# A nanobody against a Gnk2-homologous domain

The target was a Gnk2-homologous domain-containing protein from the plant order Fagales. All structures and binding outcomes described here came from computation, not measurement.

Target sequence: MLNMQNVSEPTIFNQKTRELLSQLAKDASFTTKKYAAGELELGNSIKLYGLAQCTWDLSTIKCLQCLDDAIGQLPSCCDGKEGGRVVGGSCNIRYEIYPFVSA

Starting nanobody: QVQLQESGGGLVQAGGSLRLSCAASGNTSSIDAYGWYRQAPGKEREFVAGILDGLTDYADSVKGRFTISRDNAKNTVYLQMNSLKPEDTAVYYCAAFRLGRSRIYWGQGTQVTVSS

Backbone model:
Amino acid sequence: MLNMQNVSEPTIFNQKTRELLSQLAKDASFTTKKYAAGELELGNSIKLYGLAQCTWDLSTIKCLQCLDDAIGQLPSCCDGKEGGRVVGGSCNIRYEIYPFVSA
Amino acid sequence: QVQLQESGGGLVQAGGSLRLSCAASGNTSSIDAYGWYRQAPGKEREFVAGILDGLTDYADSVKGRFTISRDNAKNTVYLQMNSLKPEDTAVYYCAAFRLGRSRIYWGQGTQVTVSS
Repeated sequence: MLNMQNVSEPTIFNQKTRELLSQLAKDASFTTKKYAAGELELGNSIKLYGLAQCTWDLSTIKCLQCLDDAIGQLPSCCDGKEGGRVVGGSCNIRYEIYPFVSA
Repeated sequence: QVQLQESGGGLVQAGGSLRLSCAASGNTSSIDAYGWYRQAPGKEREFVAGILDGLTDYADSVKGRFTISRDNAKNTVYLQMNSLKPEDTAVYYCAAFRLGRSRIYWGQGTQVTVSS
């Protein structure tokens, strides 16, 4: 069940979201598949789930640049939301408080 | 501001080796990743190698022959190029990236020429 409401502690949530997605951006950029998914504990049995992905034609530094730019757009689209997605020209990021990556 | 200065290029015979250096100056403590790119005449600039913390990545065409490394104390990134081929002839550029700025800093490039 997706909750579309804002979180109760937006500043901390946004910080944790950037923390997770920034790490995934680094990991994705340095793999051949240009993909990383992961999670971060938020407390009270709530986890943050994230995804970072570039098209396979992007070089390592260009992928990192695309993902970092996408993370920088989070305040515009997604500030305080329990989930969000930013799609760039050659990359995307996503976060949710529920698992969304099919293994 | 970050400034990058490459050195170590030159003319070398096929099968030989060269070591490129990239010295970073300015606000270097905030650089997250370094990379090497190259551009042959008439071609697009292409990725060669990247390094971030303990992570490295290489273009398929150079795997096993080239090694990227960094010395954080000297703010210097290296590219050790072994078993050089004429196809490796290009201008080699150092790149640096700082998270949160979404900007790639480039050096001026150094010429590597591999003769048959």

Residues are numbered sequentially along each chain, not by an antibody scheme.

The starting binder lay across a largely helical surface. Its CDR2 loop surrounded target Phe30 with Leu52, Leu55 and Asp57, the last also forming a salt bridge to target Lys34 and a hydrogen bond to target Thr60. Framework residues Tyr37 and Phe47 covered target Ser59, Thr60 and Ile61. In CDR3, Phe97, Leu99 and Ile104 rested along the target helix bearing Ile61, Leu64 and Gln65, while Gly100 and Ser102 hydrogen-bonded to target Asp68.

Each step made substitutions in the running best, initially this design, and was compared with it.

## Step 1: Positions 51 and 56

Changing isoleucine 51 to leucine and threonine 56 to tyrosine greatly reduced predicted binding. Both CDR2 residues had only grazed target Phe30. The variant could not be placed reliably, so its contacts offered no explanation.

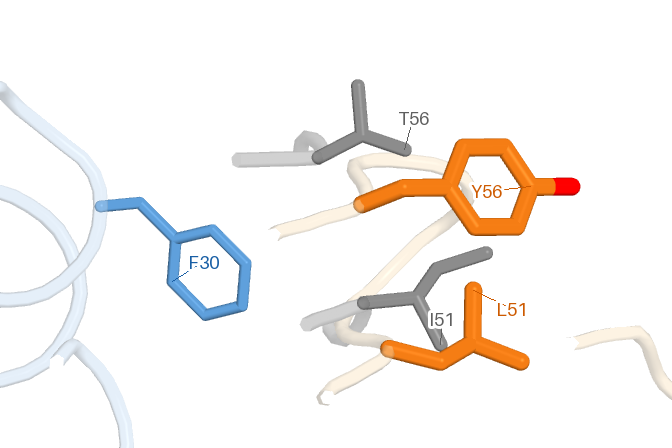
Isoleucine 51 to leucine and threonine 56 to tyrosine near target Phe30, with old side chains gray, new ones orange and target residues blue. Dashes in these pictures mark polar contacts in a single prediction; some don't hold up in repeat predictions, and the text doesn't count them.

## Step 2: Positions 35 and 97

With glycine 35 to proline and phenylalanine 97 to leucine, the design ranked far worse and had no dependable pose. Phe97 had covered target Ile61, Leu64, Gln65 and Asp68, whereas Gly35 in CDR1 only skirted Ile61. Proline restricts the backbone and may have distorted it here.

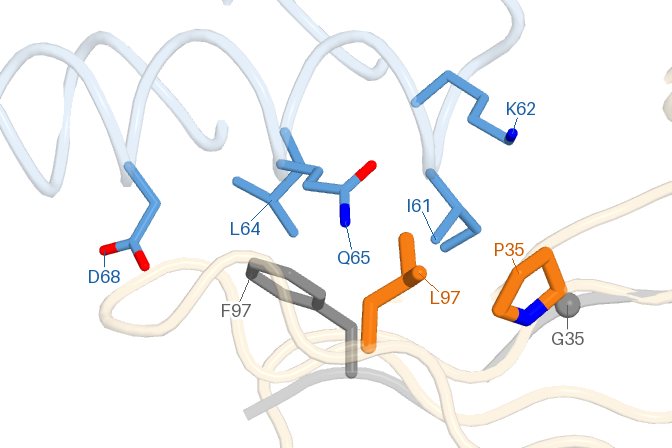
Glycine 35 to proline and phenylalanine 97 to leucine, overlaid on the earlier pose beside target Ile61, Leu64, Gln65 and Asp68.

## Step 3: Positions 50 and 104

Glycine 50 to phenylalanine, with isoleucine 104 to threonine, sent computed binding sharply down. The pose became uncertain. A ring may have crowded the space beside target Phe30, while threonine offered less nonpolar surface where Ile104 had met target Ile61, Lys62 and Gln65.

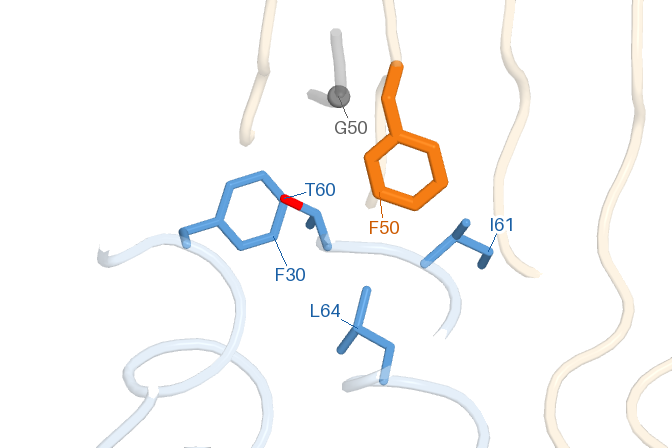
Glycine 50 to phenylalanine near target Phe30, Thr60, Ile61 and Leu64.

## Step 4: Positions 55 and 101

Leucine 55 to arginine and arginine 101 to threonine improved predicted binding, giving a new running best. Arg55 kept leucine's contact with target Phe30 and added a salt bridge to target Asp27. Arginine suits such a site, since its hydrocarbon stem can lie against a ring while its charged tip reaches an acid. Thr101 made a backbone hydrogen bond to target Asp68, which Arg101 had only brushed. Either substitution could have contributed.

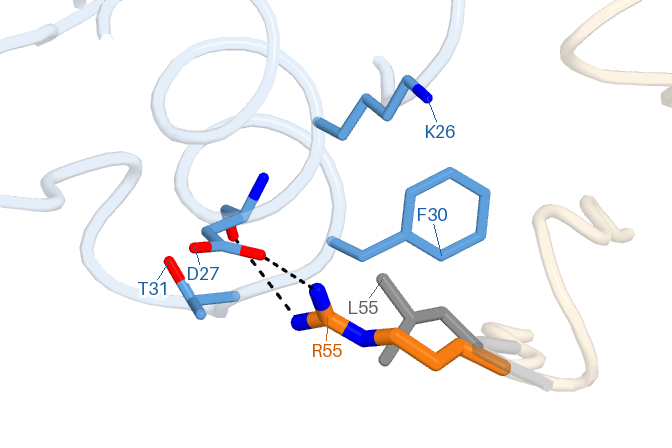
Leucine 55 to arginine beside target Lys26, Asp27 and Phe30.

## Step 5: Positions 32, 35 and 104

Aspartate 32 to threonine, glycine 35 to tyrosine and isoleucine 104 to valine were together predicted to be harmful. Thr32 settled against target Lys26 and Tyr35 against target Thr60 and Ile61, but the shorter Val104 lost target Lys62 and Gln65. Binder Phe47 also left target Ser59 and Thr60, suggesting that the added bulk displaced existing packing.

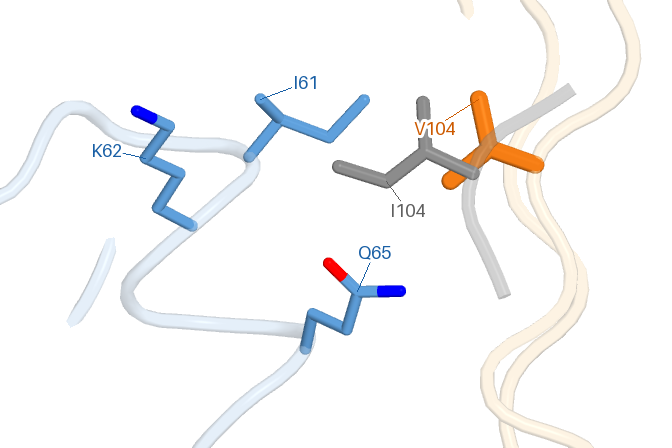
Isoleucine 104 to valine beside target Ile61, Lys62 and Gln65.

## Step 6: Positions 97, 100 and 102

Phenylalanine 97 to leucine, glycine 100 to valine and serine 102 to lysine were predicted to destabilize the complex strongly. Leu97 traded target Asp68 for Ile61, and Lys102 formed a salt bridge to Asp68. However, binder positions 100, 101 and 102 all lost their backbone hydrogen bonds to that aspartate. The new charge pair apparently could not replace them.

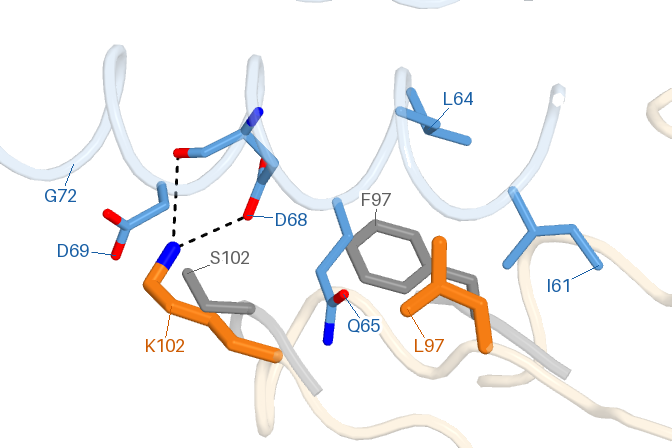
Phenylalanine 97 to leucine and serine 102 to lysine near target Ile61, Leu64, Gln65 and Asp68.

## Step 7: Positions 35, 56 and 101

Computed binding fell steeply after glycine 35 to valine, threonine 56 to aspartate and threonine 101 to leucine. Of the old residues, only Thr101 had bonded to the target, through its backbone to Asp68. Without a trustworthy pose, the cause remained open.

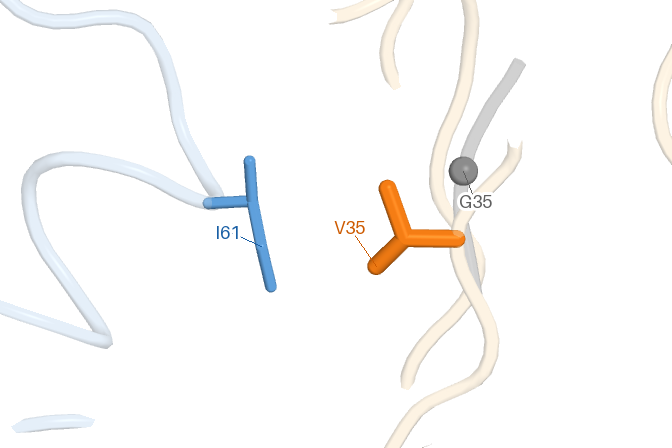
Glycine 35 to valine near target Ile61.

## Step 8: Positions 34, 97 and 100

The combination of tyrosine 34 to isoleucine, phenylalanine 97 to leucine and glycine 100 to proline ranked worse. Position 34 stayed peripheral, and Leu97 kept target Leu64 and Gln65 but not Asp68. Proline has no amide hydrogen to donate, and the backbone bonds from binder positions 100 to 102 to target Asp68 again vanished, a plausible cause.

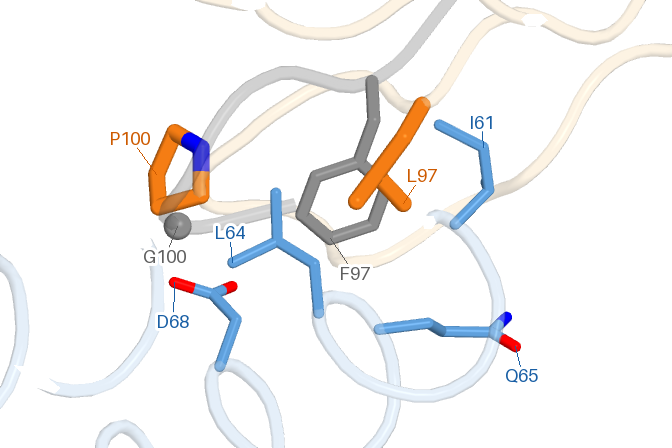
Phenylalanine 97 to leucine and glycine 100 to proline near target Leu64, Gln65 and Asp68.

## Step 9: Positions 102, 103 and 104

Serine 102 to arginine, arginine 103 to asparagine and isoleucine 104 to serine left predicted binding much reduced. No reliable arrangement emerged. Arg103 had been marginal, so replacing Ser102 at target Asp68, or shrinking the nonpolar side chain over target Ile61 and Lys62, seemed the likelier cause.

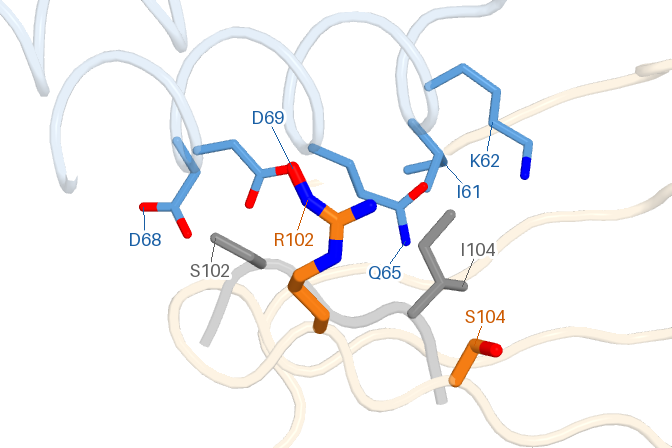
Serine 102 to arginine and isoleucine 104 to serine near target Ile61, Lys62, Gln65 and Asp68.

## Step 10: Positions 51 and 104

Isoleucine 51 to methionine plus isoleucine 104 to leucine lowered computed binding. The contacts did not show why: Met51 remained at the fringe of target Phe30, and Leu104 still met target Ile61, Lys62 and Gln65.

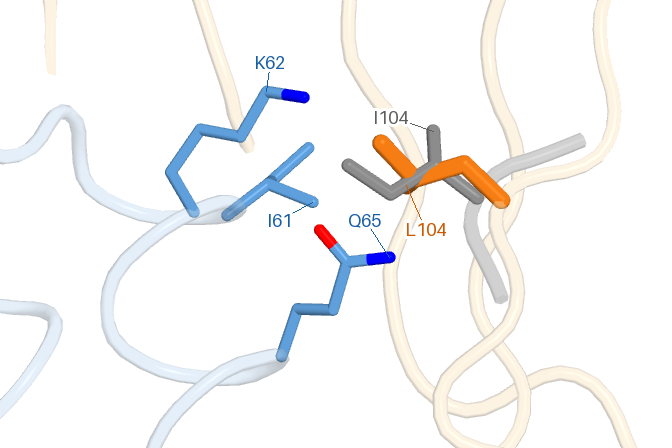
Isoleucine 104 to leucine beside target Ile61, Lys62 and Gln65.

## Step 11: Positions 50 and 104

After glycine 50 to arginine and isoleucine 104 to valine, the design ranked far worse. Its placement was unresolved. Arginine may have been too large for the space by target Phe30, and valine had already shown a shorter reach in step 5.

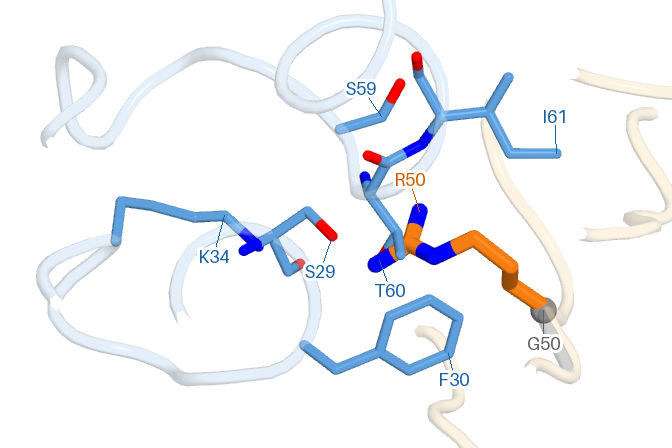
Glycine 50 to arginine, overlaid on the earlier pose near target Phe30, Lys34, Thr60 and Ile61.

## Step 12: Positions 34 and 55

Tyrosine 34 to alanine and arginine 55 to glutamate were predicted to destabilize the complex. Position 34 remained marginal, but Glu55 lost the salt bridge to target Asp27 and most of the contact with target Phe30. Placing one acid near another was probably unfavorable.

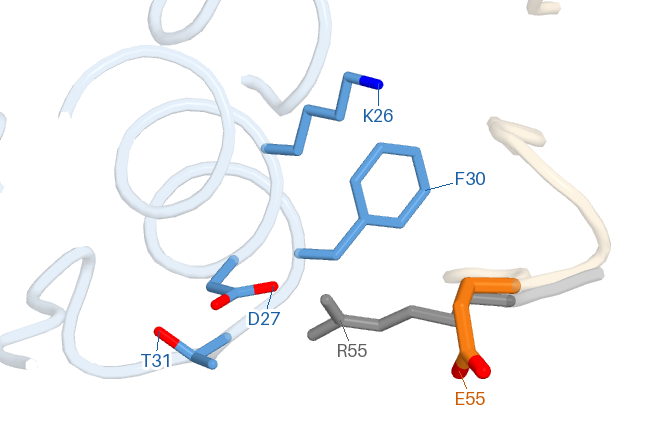
Arginine 55 to glutamate beside target Asp27 and Phe30.

## Step 13: Positions 52 and 104

Leucine 52 to valine, paired with isoleucine 104 to leucine, was predicted to be very harmful. Both kept their partners, and binder Asp53 gained contact with target Lys26. Valine may have fitted less snugly against target Lys26 and Phe30, but the contacts did not account for so large a decline.

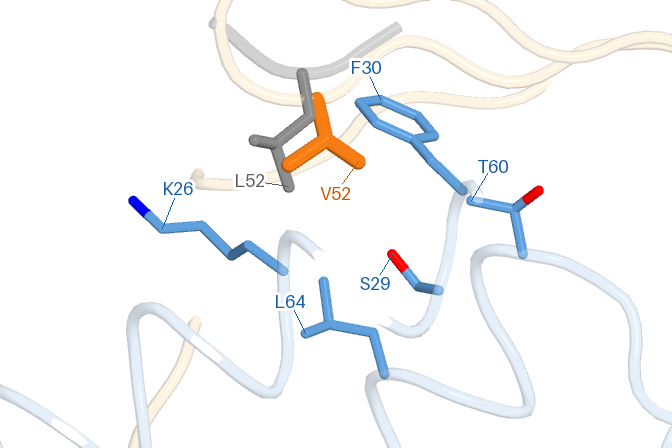
Leucine 52 to valine near target Lys26, Phe30 and Leu64.

## Step 14: Positions 56, 97 and 104

With threonine 56 to isoleucine, phenylalanine 97 to leucine and isoleucine 104 to leucine, computed binding went up, and the variant became the running best. Leu97 gave up target Asp68 and took over target Ile61, which position 104 released while retaining Lys62 and Gln65. Ile56 stayed peripheral, binder Arg55 gained target Lys26, and binder Thr101 lost its bond to Asp68.

Both leucines had appeared in poorer designs, though never together. They may have shared the helix surface well, but Ile56 could also have been responsible.

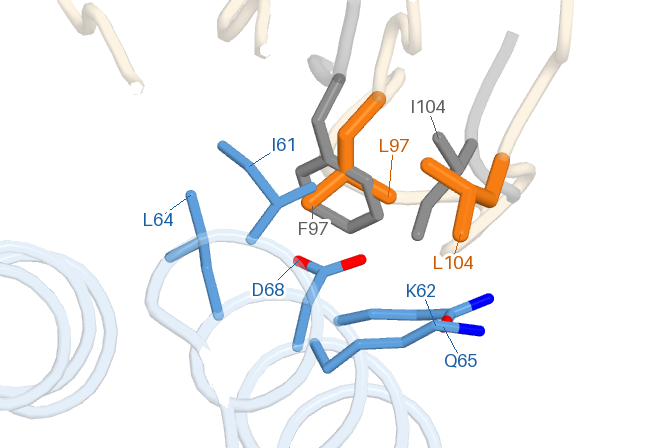
Phenylalanine 97 to leucine and isoleucine 104 to leucine along target Ile61, Lys62, Leu64 and Gln65.

## Step 15: Positions 50 and 56

Glycine 50 to methionine and isoleucine 56 to leucine markedly reduced predicted binding. Leu56 remained at the edge, while Met50 pressed against target Phe30, Thr60 and Ile61. As with phenylalanine and arginine here, the added contact may have amounted to crowding.

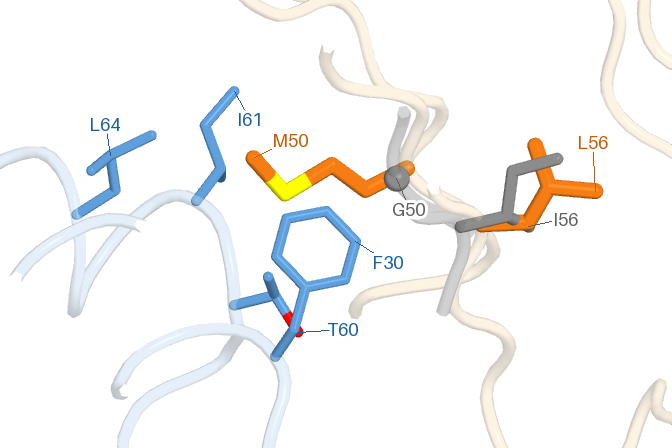
Glycine 50 to methionine and isoleucine 56 to leucine near target Phe30, Thr60 and Ile61.

## Step 16: Positions 56 and 99

Isoleucine 56 to threonine and leucine 99 to phenylalanine gave a design that ranked worse. Phe99 extended beyond target Leu64 and Asp68 to Ser22, Ala25 and Lys26. Binder Thr101 regained its bond to Asp68, but Ser102 lost its side-chain bond there and Leu97 left target Ile61. The ring may have shifted CDR3, although the reversion at peripheral position 56 could also have mattered.

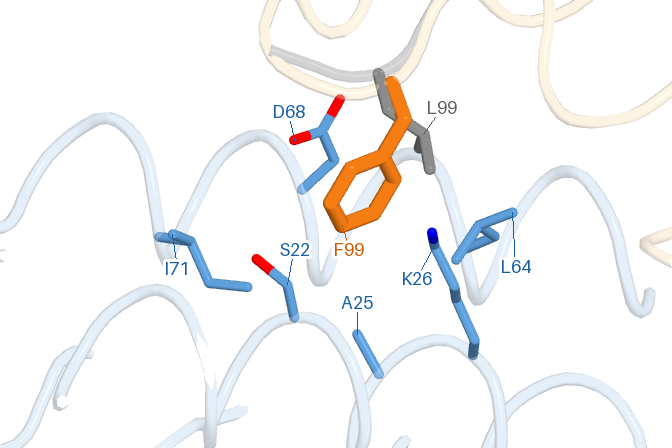
Leucine 99 to phenylalanine among target Ser22, Ala25, Lys26, Leu64 and Asp68.

## Step 17: Positions 53 and 98

Aspartate 53 to glycine and arginine 98 to glutamate were jointly predicted to be helpful, and both were kept. Gly53 lost a faint contact with target Lys26, and Glu98, like the arginine, hardly reached target Asp68. Direct contacts did not explain the gain.

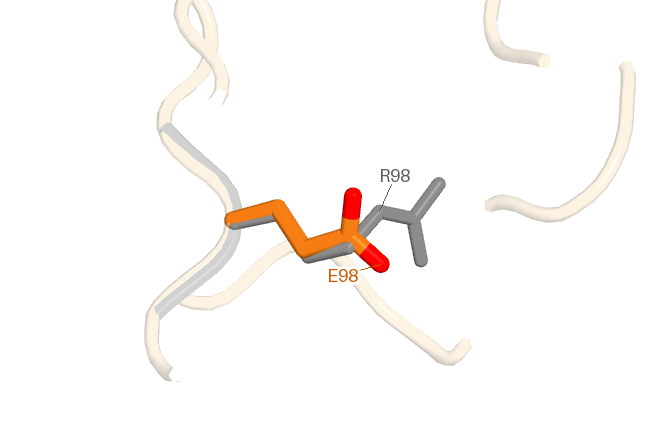
Arginine 98 to glutamate, with no target residue close enough to be drawn.

## The resulting design

The design from step 17 was the best overall. It ranked far better than the start and had a confidently modelled interface. It carried Arg55 and Thr101 from step 4, Ile56, Leu97 and Leu104 from step 14, and Gly53 and Glu98 from step 17.

Final nanobody: QVQLQESGGGLVQAGGSLRLSCAASGNTSSIDAYGWYRQAPGKEREFVAGILGGRIDYADSVKGRFTISRDNAKNTVYLQMNSLKPEDTAVYYCAALELGTSRLYWGQGTQVTVSS

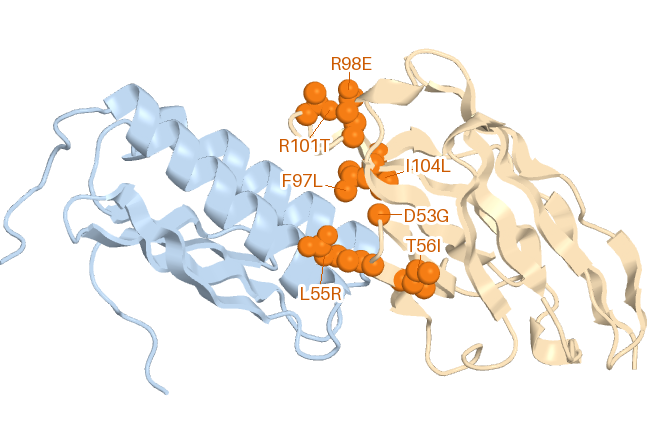
The final complex, with the target pale blue, the binder pale orange and side chains that differ from the start as orange spheres.

## What the target wants from a binder

Because substitutions always came in groups, preferences at single positions are inferences. Around target Phe30, the predictions favored binder Leu52 for nonpolar contact, Arg55 to reach target Asp27, and Asp57 to pair with target Lys34 and Thr60. Framework Tyr37 and Phe47, never varied, covered target Ser59 to Ile61. Along the helix from target Ile61 to Asp68, the best design used leucines at binder positions 97, 99 and 104, with the small Gly100 and Ser102 presenting backbone hydrogen bonds to Asp68.

The predictions disfavored designs that replaced binder Gly35, Gly50, Gly100 or Ser102, put an acid at position 55, shortened the side chain at 52 or 104, or enlarged the one at 99. Extra contacts were generally not favored when they cost existing packing or the hydrogen bonds to target Asp68.